The target is bacterial phosphoribosylglycinamide formyltransferase.

Target sequence: MPHPVMFDDADPVLARVRTIALGLPEATEKIAHGRPTFRCGKMFAVYGGSRRGQTATVLPTALLLIPDPAERAALEQDTRFFVPAYLGAYGWLALELSADCDWAEVAELLDASFRQVAPARAITRLPE

Starting antibody Fv, with heavy and light chains each numbered sequentially: VH: EVTLKESGPALVKPTQTLTLTCTFSGFSLSKVEVGGGWIRQPPGKALEWLANIWWNDSKDYNPSLKNRLTISKDTSKNQVVLTMTNMDPVDTATYYCARIYSNRADVWGQGTMVTVSS VL: DIQMTQSPSSLSASVGDRVTITCLASEDIEFFLAWYQQKPGKAPKLLIYAARILESGVPSRFSGSGSGTDYTLTISSLQPEDFATYYCQQNDDDLLTFGGGTKVEIK

Computed backbone of the complex, before any changes:
């Protein structure tokens, strides 16, 4: 394992993220740069990160994802969301999670991000 | 200003062990997400990555060379050390140290030429 | 291991030309690509990371693009100081795999 691990495998917030993300069709997990990444071929979510311009401050429970293009403007105005280091350059947004966060909202955000990268066959398997 | 300086022998005989030291100035090797790394370049040829060591002492090695390489650091001296065993004339190269930050080598030393010959 | 194939291996160009250099990864590297410039007798210098983010102090005539397996470095108007060898480098698997280099020479 090349990069140091930047997460706790026993983290209950990560366990909830894994349940949702890996429940999506053909979704897989790969540890990259010491962080869990969730993929359907291409990445659609990362657990853990930093704010753009503040990479020395690690946010271990941040969820990084690709916003639905139709919702981007609203999410950018929402103070809970921030632009992450690195992936922010590609239009990703991030949200710090807690055990008490709105998990239905997290599931919707992960579904929307998944739809940005997944092949049509996988998207047709999603519930309406 | 961050600077890196490689030190070590210019000439090594075949089968000997090469030890190279990189001294960092203006930056601490203890900083989270930071690593020290070694890259070499044979004369007229491409860059080849050798090894990284991270702030928490985790290490990465080029898989084709891992049995010959050892990387370590001394945080109190702000130094990274590479040891390469069983040197051969094909290992003749300029050896660079670099600061590894996230996914890139953002600061490089000037390099030190190491010649392996009888 | 991820392999990086860089093309062309060399090119000749004039000051003011638009220059394009290509890097192909053997598998999807998810934007984890950097570009370096190296002048003869000097250490490499980081130009671009995360495929398209310019390192501080790098002139805006340099740009990076691409995704997946296909990546491009573009110099929009070549300057005399840009004659050098350029390397791409991936770090998706935390191994620093370099391309073979592209030497940009004066025509």
């Amino acid at each position: 394992m090349p990069h140091p691990v930047m997460f706790d495998d026993a983290d209950p917030v990560l366990a909830r993220v894994r349940t949702i993300a890996l429940g999506l069709p053909e979704a897989t997990e790969k540890i990259a740069h010491g962080r869990p990444t969730f993929r359907c071929g291409k990445m659609f979510a990362v657990y853990g990160g930093s704010r753009r311009g503040q990479t020395a401050t690690v946010l271990p429970t941040a969820l990084l994802l690709i916003p639905d293009p139709a919702e981007r403007a609203a999410l950018e105005q929402d103070t809970r969301f921030f632009v992450p280091a690195y992936l922010g350059a590609y239009g990703w947004l991030a949200l710090e999670l807690s055990a008490d966060c709105d998990w239905a909202e997290v599931a919707e955000l992960l579904d929307a991000s998944f739809r940005q990268v997944a092949p049509a066959r996988a998207i047709t398997r999603l519930p309406e | 200003e961050v600077t890196l300086k490689e030190s070590g022998p210019a000439l090594v005989k075949p089968t000997q062990t090469l030890t190279l030291t990189c001294t960092f100035s203006g930056f601490s090797l203890s900083k989270v997400e930071v690593g020290g790394g070694w890259i070499r370049q044979p004369p007229g040829k491409a860059l080849e990555w050798l090894a990284n060591i991270w702030w928490n002492d985790s290490k990465d090695y080029n898989p084709s060379l891992k049995n010959r390489l050892t990387i370590s650091k001394d945080t109190s001296k702000n130094q990274v050390v590479l040891t390469m065993t069983n040197m051969d004339p094909v290992d003749t190269a300029t050896y660079y140290c670099a600061r590894i930050y996230s996914n890139r080598a953002d600061v490089w030393g000037q390099g030190t030429m190491v010649t392996v010959s009888s | 291991d991820i392999q990086m194939t860089q093309s062309p291996s060399s090119l000749s160009a004039s000051v003011g030309d638009r220059v394009t250099i290509t890097c192909l990864a053997s598998e999807d590297i998810e934007f984890f690509l950097a570009w370096y410039q190296q002048k003869p007798g000097k250490a490499p210098k980081l130009l671009i990371y995360a495929a398209r983010i310019l390192e501080s102090g790098v002139p805006s005539r340099f740009s990076g693009s691409g995704s997946g397996t296909d990546y491009t470095l573009t110099i929009s108007s070549l300057q005399p100081e840009d004659f050098a060898t350029y390397y791409c480098q991936q770090n998706d698997d935390d191994l620093l795999t370099f391309g073979g280099g592209t030497k940009v020479e004066i025509k």

All structures and binding outcomes described here are computed predictions, not measurements.

## Mutant 1

Heavy E33->L replaces an acid in CDR-H1 with a hydrophobic side chain. The starting antibody, which serves as the working design, cannot be placed reliably on the target, so the glutamate's partners are unknown. Given this mutation, the antibody is predicted to bind worse. The mutant has no dependable placement either, and it is discarded.

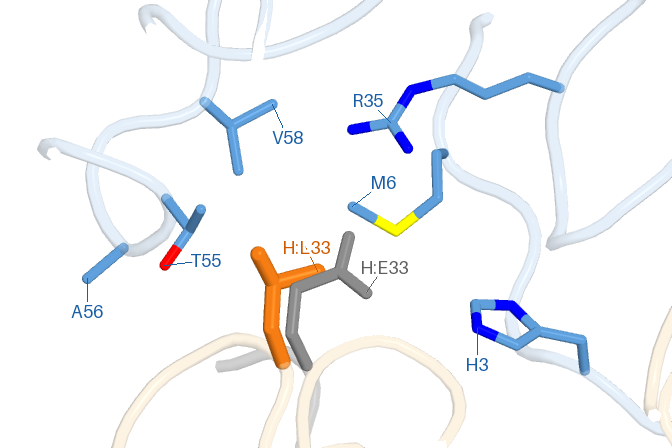
Heavy E33->L is shown near target H3, M6, R35 and V58, with the old side chain gray, the new one orange and target residues blue. The close-ups each come from a single predicted structure, whose polar contacts are dashed; a bond that most other predictions lack is treated as absent in the text.

## Mutant 2

Light F31->K/F32->K turns two CDR-L1 aromatics, whose contacts are undefined, into lysines. The pair is expected to disfavor complex formation. No clear binding geometry emerges; losing nonpolar surface and adding positive charge are both possible causes of the decline. The phenylalanines stay.

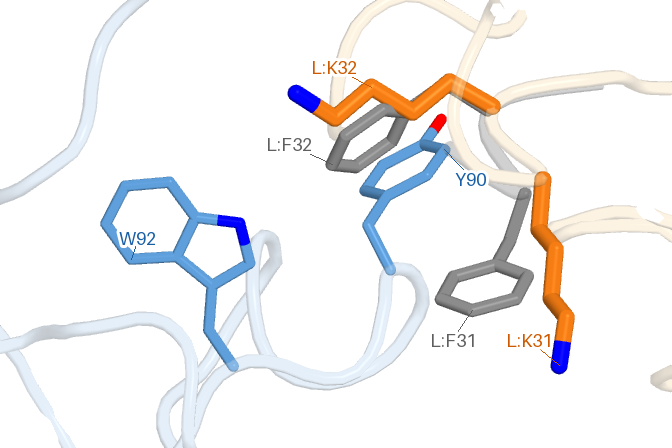
Light F31->K/F32->K appears with target Y90 and W92, the earlier binder overlaid on the mutant's pose.

## Mutant 3

Heavy E33->N/light A50->K removes a negative charge from CDR-H1 and adds a positive one to CDR-L2, at sites with no assigned partners. The mutant is modelled as a looser binder than the working design and is dropped. Its orientation is too uncertain to suggest why.

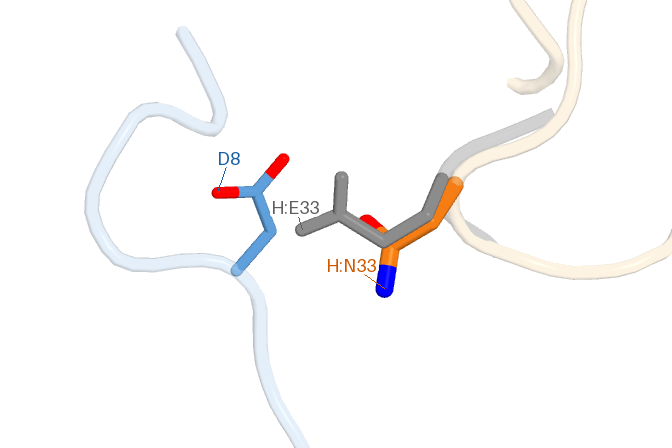
Heavy E33->N appears with target D8, the earlier binder overlaid on the mutant's pose.

## Mutant 4

Light F32->L/R52->F takes a ring out of CDR-L1 and puts one into CDR-L2. What the original residues touch is unresolved. Applied to the working design, the pair is predicted to disfavor binding. The complex remains poorly defined, neither mutation can be blamed separately, and both are set aside.

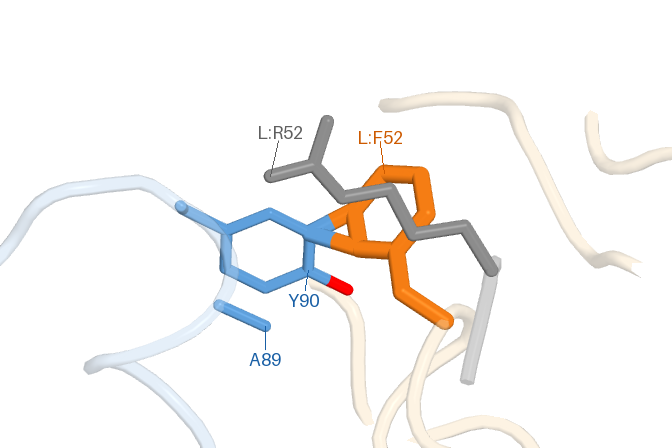
Light R52->F is shown beside target A89 and Y90.

## Mutant 5

Heavy N103->H/light F31->N introduces an imidazole into CDR-H3 and a small amide into CDR-L1, again at positions without known contacts. With these mutations, the antibody is expected to bind less well. The model offers no trustworthy interface to explain the loss, and the working design stands.

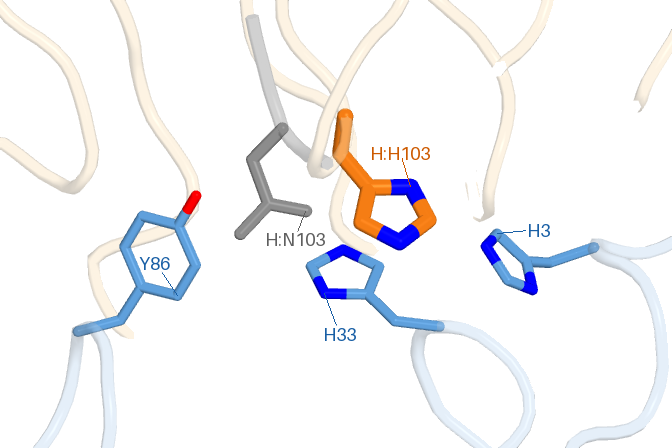
Heavy N103->H is shown with target H3, H33 and Y86.

## Mutant 6

Light E30->I/A51->L puts branched hydrophobic side chains in place of a CDR-L1 acid and a CDR-L2 alanine, neither with identifiable partners. The combination is predicted to disfavor complex formation and is rejected. The added nonpolar surface does not settle the antibody onto a definite site.

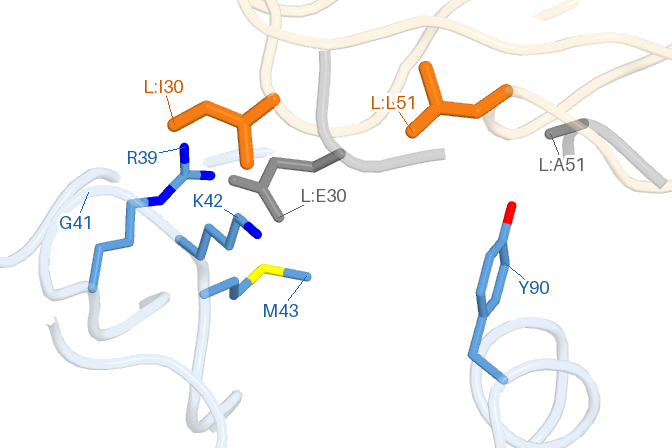
Light E30->I/A51->L is shown with target R39, G41, K42, M43 and Y90.

## Mutant 7

Heavy W55->L shrinks a CDR-H2 aromatic whose role in the working design is undetermined. Computed binding is about on par with that of the working design. The leucine makes no persistent contact with the target, so the structure says little about the result. Tryptophan is retained.

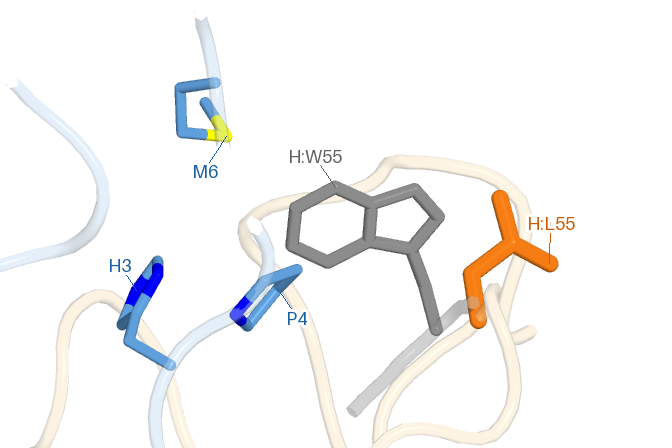
Heavy W55->L is shown near target H3, P4 and M6.

## Mutant 8

Heavy E33->W/light R52->V exchanges two charged residues, both with unknown contacts, for hydrophobic ones. In the working design, this change is expected to weaken binding, and it is not kept. No reliable geometry results. All three replacements of heavy E33 accompany a loss, suggesting that glutamate suits the site, although only the leucine is tested alone.

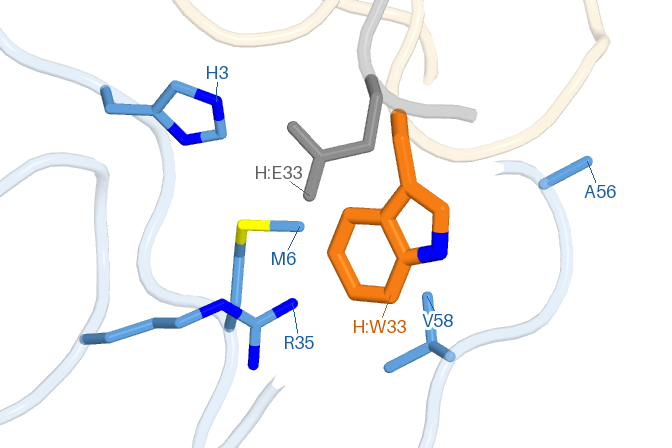
Heavy E33->W is shown among target H3, M6, R35, A56 and V58.

## Mutant 9

Light D92->L/L95->I removes an acid from CDR-L3 and reshapes a nearby aliphatic side chain. Neither original residue has established partners. Given this pair, the antibody is predicted to bind about as well as before. Because both complexes are ill defined, the tie is weak evidence about what these positions need. The working design is unchanged.

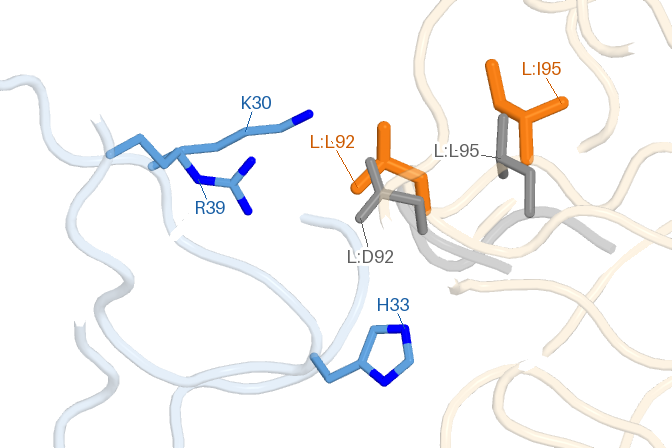
Light D92->L/L95->I is shown with target K30, H33 and R39.

## Mutant 10

Light E30->Q/R52->I converts a CDR-L1 acid to its amide and a CDR-L2 arginine to a hydrophobic residue; the old contacts are uncertain. The pair is expected to favor complex formation, and this mutant becomes the working design.

The antibody now adopts a well-defined position. Light Q30 rests against target R39, K42 and M43 and hydrogen-bonds to the backbone of target G41 and M43. Light I52 lies against target Y90. Unlike a carboxylate, an amide can donate hydrogen bonds as well as accept them, which may suit this stretch of backbone, while isoleucine offers the tyrosine ring a nonpolar surface. Neither mutation is isolated, and hydrophobicity at light 52 is no guarantee: phenylalanine and valine there belong to losing pairs.

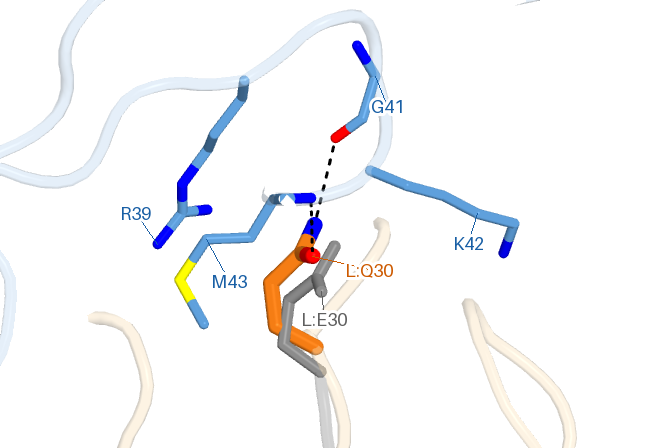
Light E30->Q is shown with target R39, G41, K42 and M43.

## Mutant 11

Light D28->K/Y49->H alters a CDR-L1 aspartate that grazes target G41 and K42, and a framework tyrosine that leans on target Y86. The mutant is modelled as a far looser binder than the working design and is discarded. The defined binding geometry disappears. Repulsion between the new lysine and target K42 is a plausible cause, but histidine may also be a poor partner for target Y86.

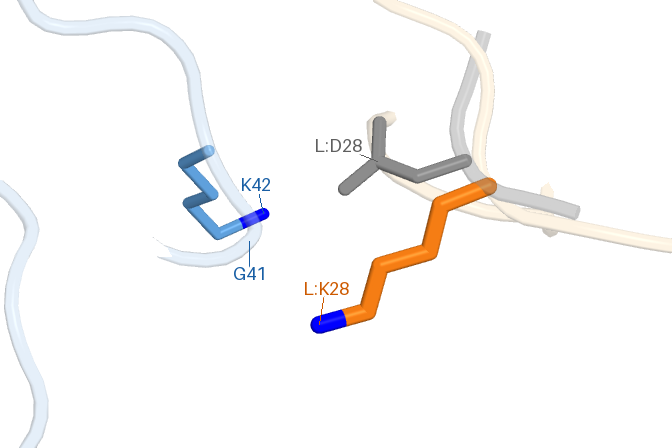
Light D28->K appears with target G41 and K42, the mutant overlaid on the earlier design's pose.

## Mutant 12

Light Y49->L/D93->E changes the same tyrosine beside target Y86 and lengthens a CDR-L3 acid that has no stable target contact. Applied to the working design, the pair is predicted to be roughly neutral and is not carried forward.

Light L49 still meets target Y86, suggesting that a ring is not essential there, and light E93 only brushes target K30. Elsewhere, heavy D60 gains contact with target M1, and light I53 with target Y86. In exchange, heavy Y101 loses a hydrogen bond to target T55, heavy N103 leaves target H33, and light Q30 leaves target R39. These shifts may cancel.

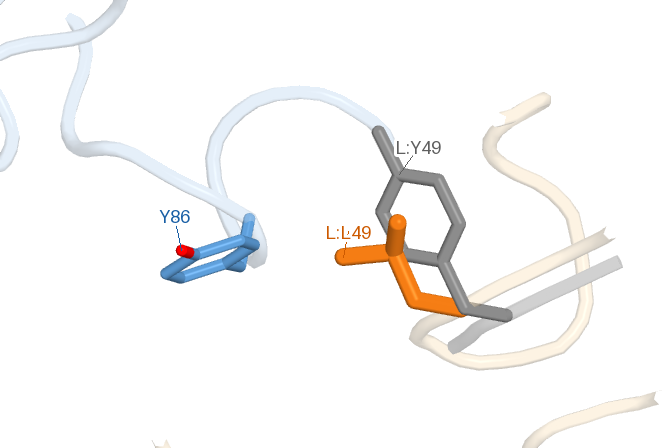
Light Y49->L is shown beside target Y86.

## Mutant 13

Heavy N103->Y/light D92->E enlarges a CDR-H3 residue that touches target H33 and extends a CDR-L3 acid that forms salt bridges with target K30 and R39. Given these mutations, the antibody is predicted to bind better, and both enter the working design.

Heavy Y103 contacts target Y86 as well as H33, while light E92 preserves both salt bridges. Light I52, I53 and N91 gain packing against target A89, Y86 and H33, respectively, although light D94 parts from target P2. The tyrosine plausibly helps by spanning two target rings, but its effect cannot be separated from that of the longer acid. Histidine at heavy 103 belongs to a losing pair, though with a different companion mutation and background.

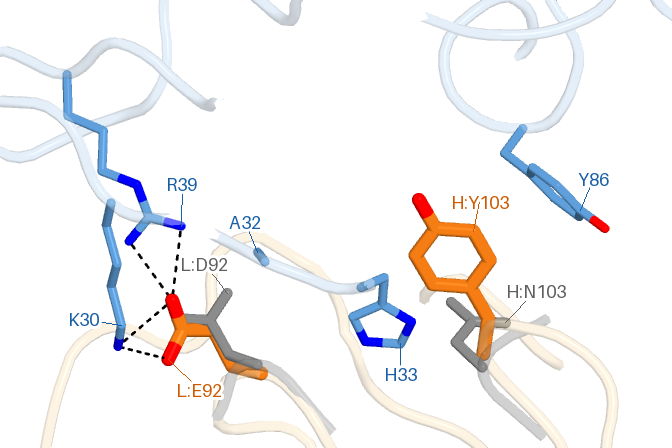
Heavy N103->Y/light D92->E is shown with target K30, A32, H33, R39 and Y86.

## Mutant 14

Heavy D60->Y replaces a CDR-H2 aspartate that sits against target P2. The mutation is expected to favor complex formation and joins the working design.

Heavy Y60 lies along target P2, H3 and P4 and hydrogen-bonds to the backbone of H3. Heavy W49 picks up target P2, and heavy W54 picks up target M1. Heavy E33 gains a hydrogen bond to target H3 but gives up its packing with M6 and its salt bridge with R35, while light D94 loses a hydrogen bond to the backbone of target H33. Here the predicted gain belongs to a single mutation, probably because a broad ring covers the proline-rich segment better than a short carboxylate does.

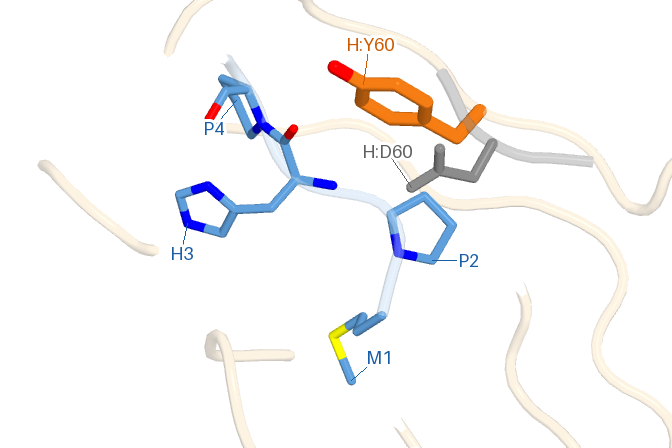
Heavy D60->Y is shown with target M1, P2, H3 and P4.

## The resulting design

The best design overall is mutant 14, which carries heavy D60->Y/N103->Y and light E30->Q/R52->I/D92->E. It has a confidently modelled interface and is predicted to bind far better than the starting antibody.

Final sequence: VH: EVTLKESGPALVKPTQTLTLTCTFSGFSLSKVEVGGGWIRQPPGKALEWLANIWWNDSKYYNPSLKNRLTISKDTSKNQVVLTMTNMDPVDTATYYCARIYSYRADVWGQGTMVTVSS VL: DIQMTQSPSSLSASVGDRVTITCLASEDIQFFLAWYQQKPGKAPKLLIYAAIILESGVPSRFSGSGSGTDYTLTISSLQPEDFATYYCQQNEDDLLTFGGGTKVEIK

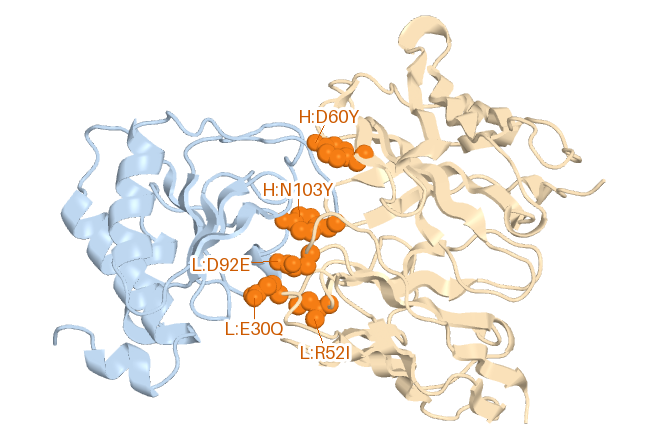
The whole final complex is shown with the target pale blue, the binder pale orange and the side chains that differ from the start as orange spheres.

## What the target wants

The predictions favor aromatic coverage of the target's N-terminal segment, M1 to P4. Heavy W49, W54, W55 and Y60 supply it, assisted by light L96, while the backbones of light N91 and D93 hydrogen-bond to target M1. Tyrosine at heavy 60 has the most direct support.

Around target H33, Y86, A89 and Y90, they favor rings and nonpolar side chains, notably tyrosine at heavy 103 and isoleucine at light 52, alongside light F31, F32, Y49 and I53. Leucine appears tolerable at light 49.

At the target's basic patch, the favored arrangement has an acid at light 92 facing K30 and R39, another at light 28 facing K42, and glutamine at light 30 bonding to the backbone of G41 and M43.

The predictions argue against replacing heavy E33, removing the rings at light 31 and 32, and especially combining lysine at light 28 with histidine at light 49. Most of these preferences come from paired mutations, so they hold more firmly for the combinations than for any one residue.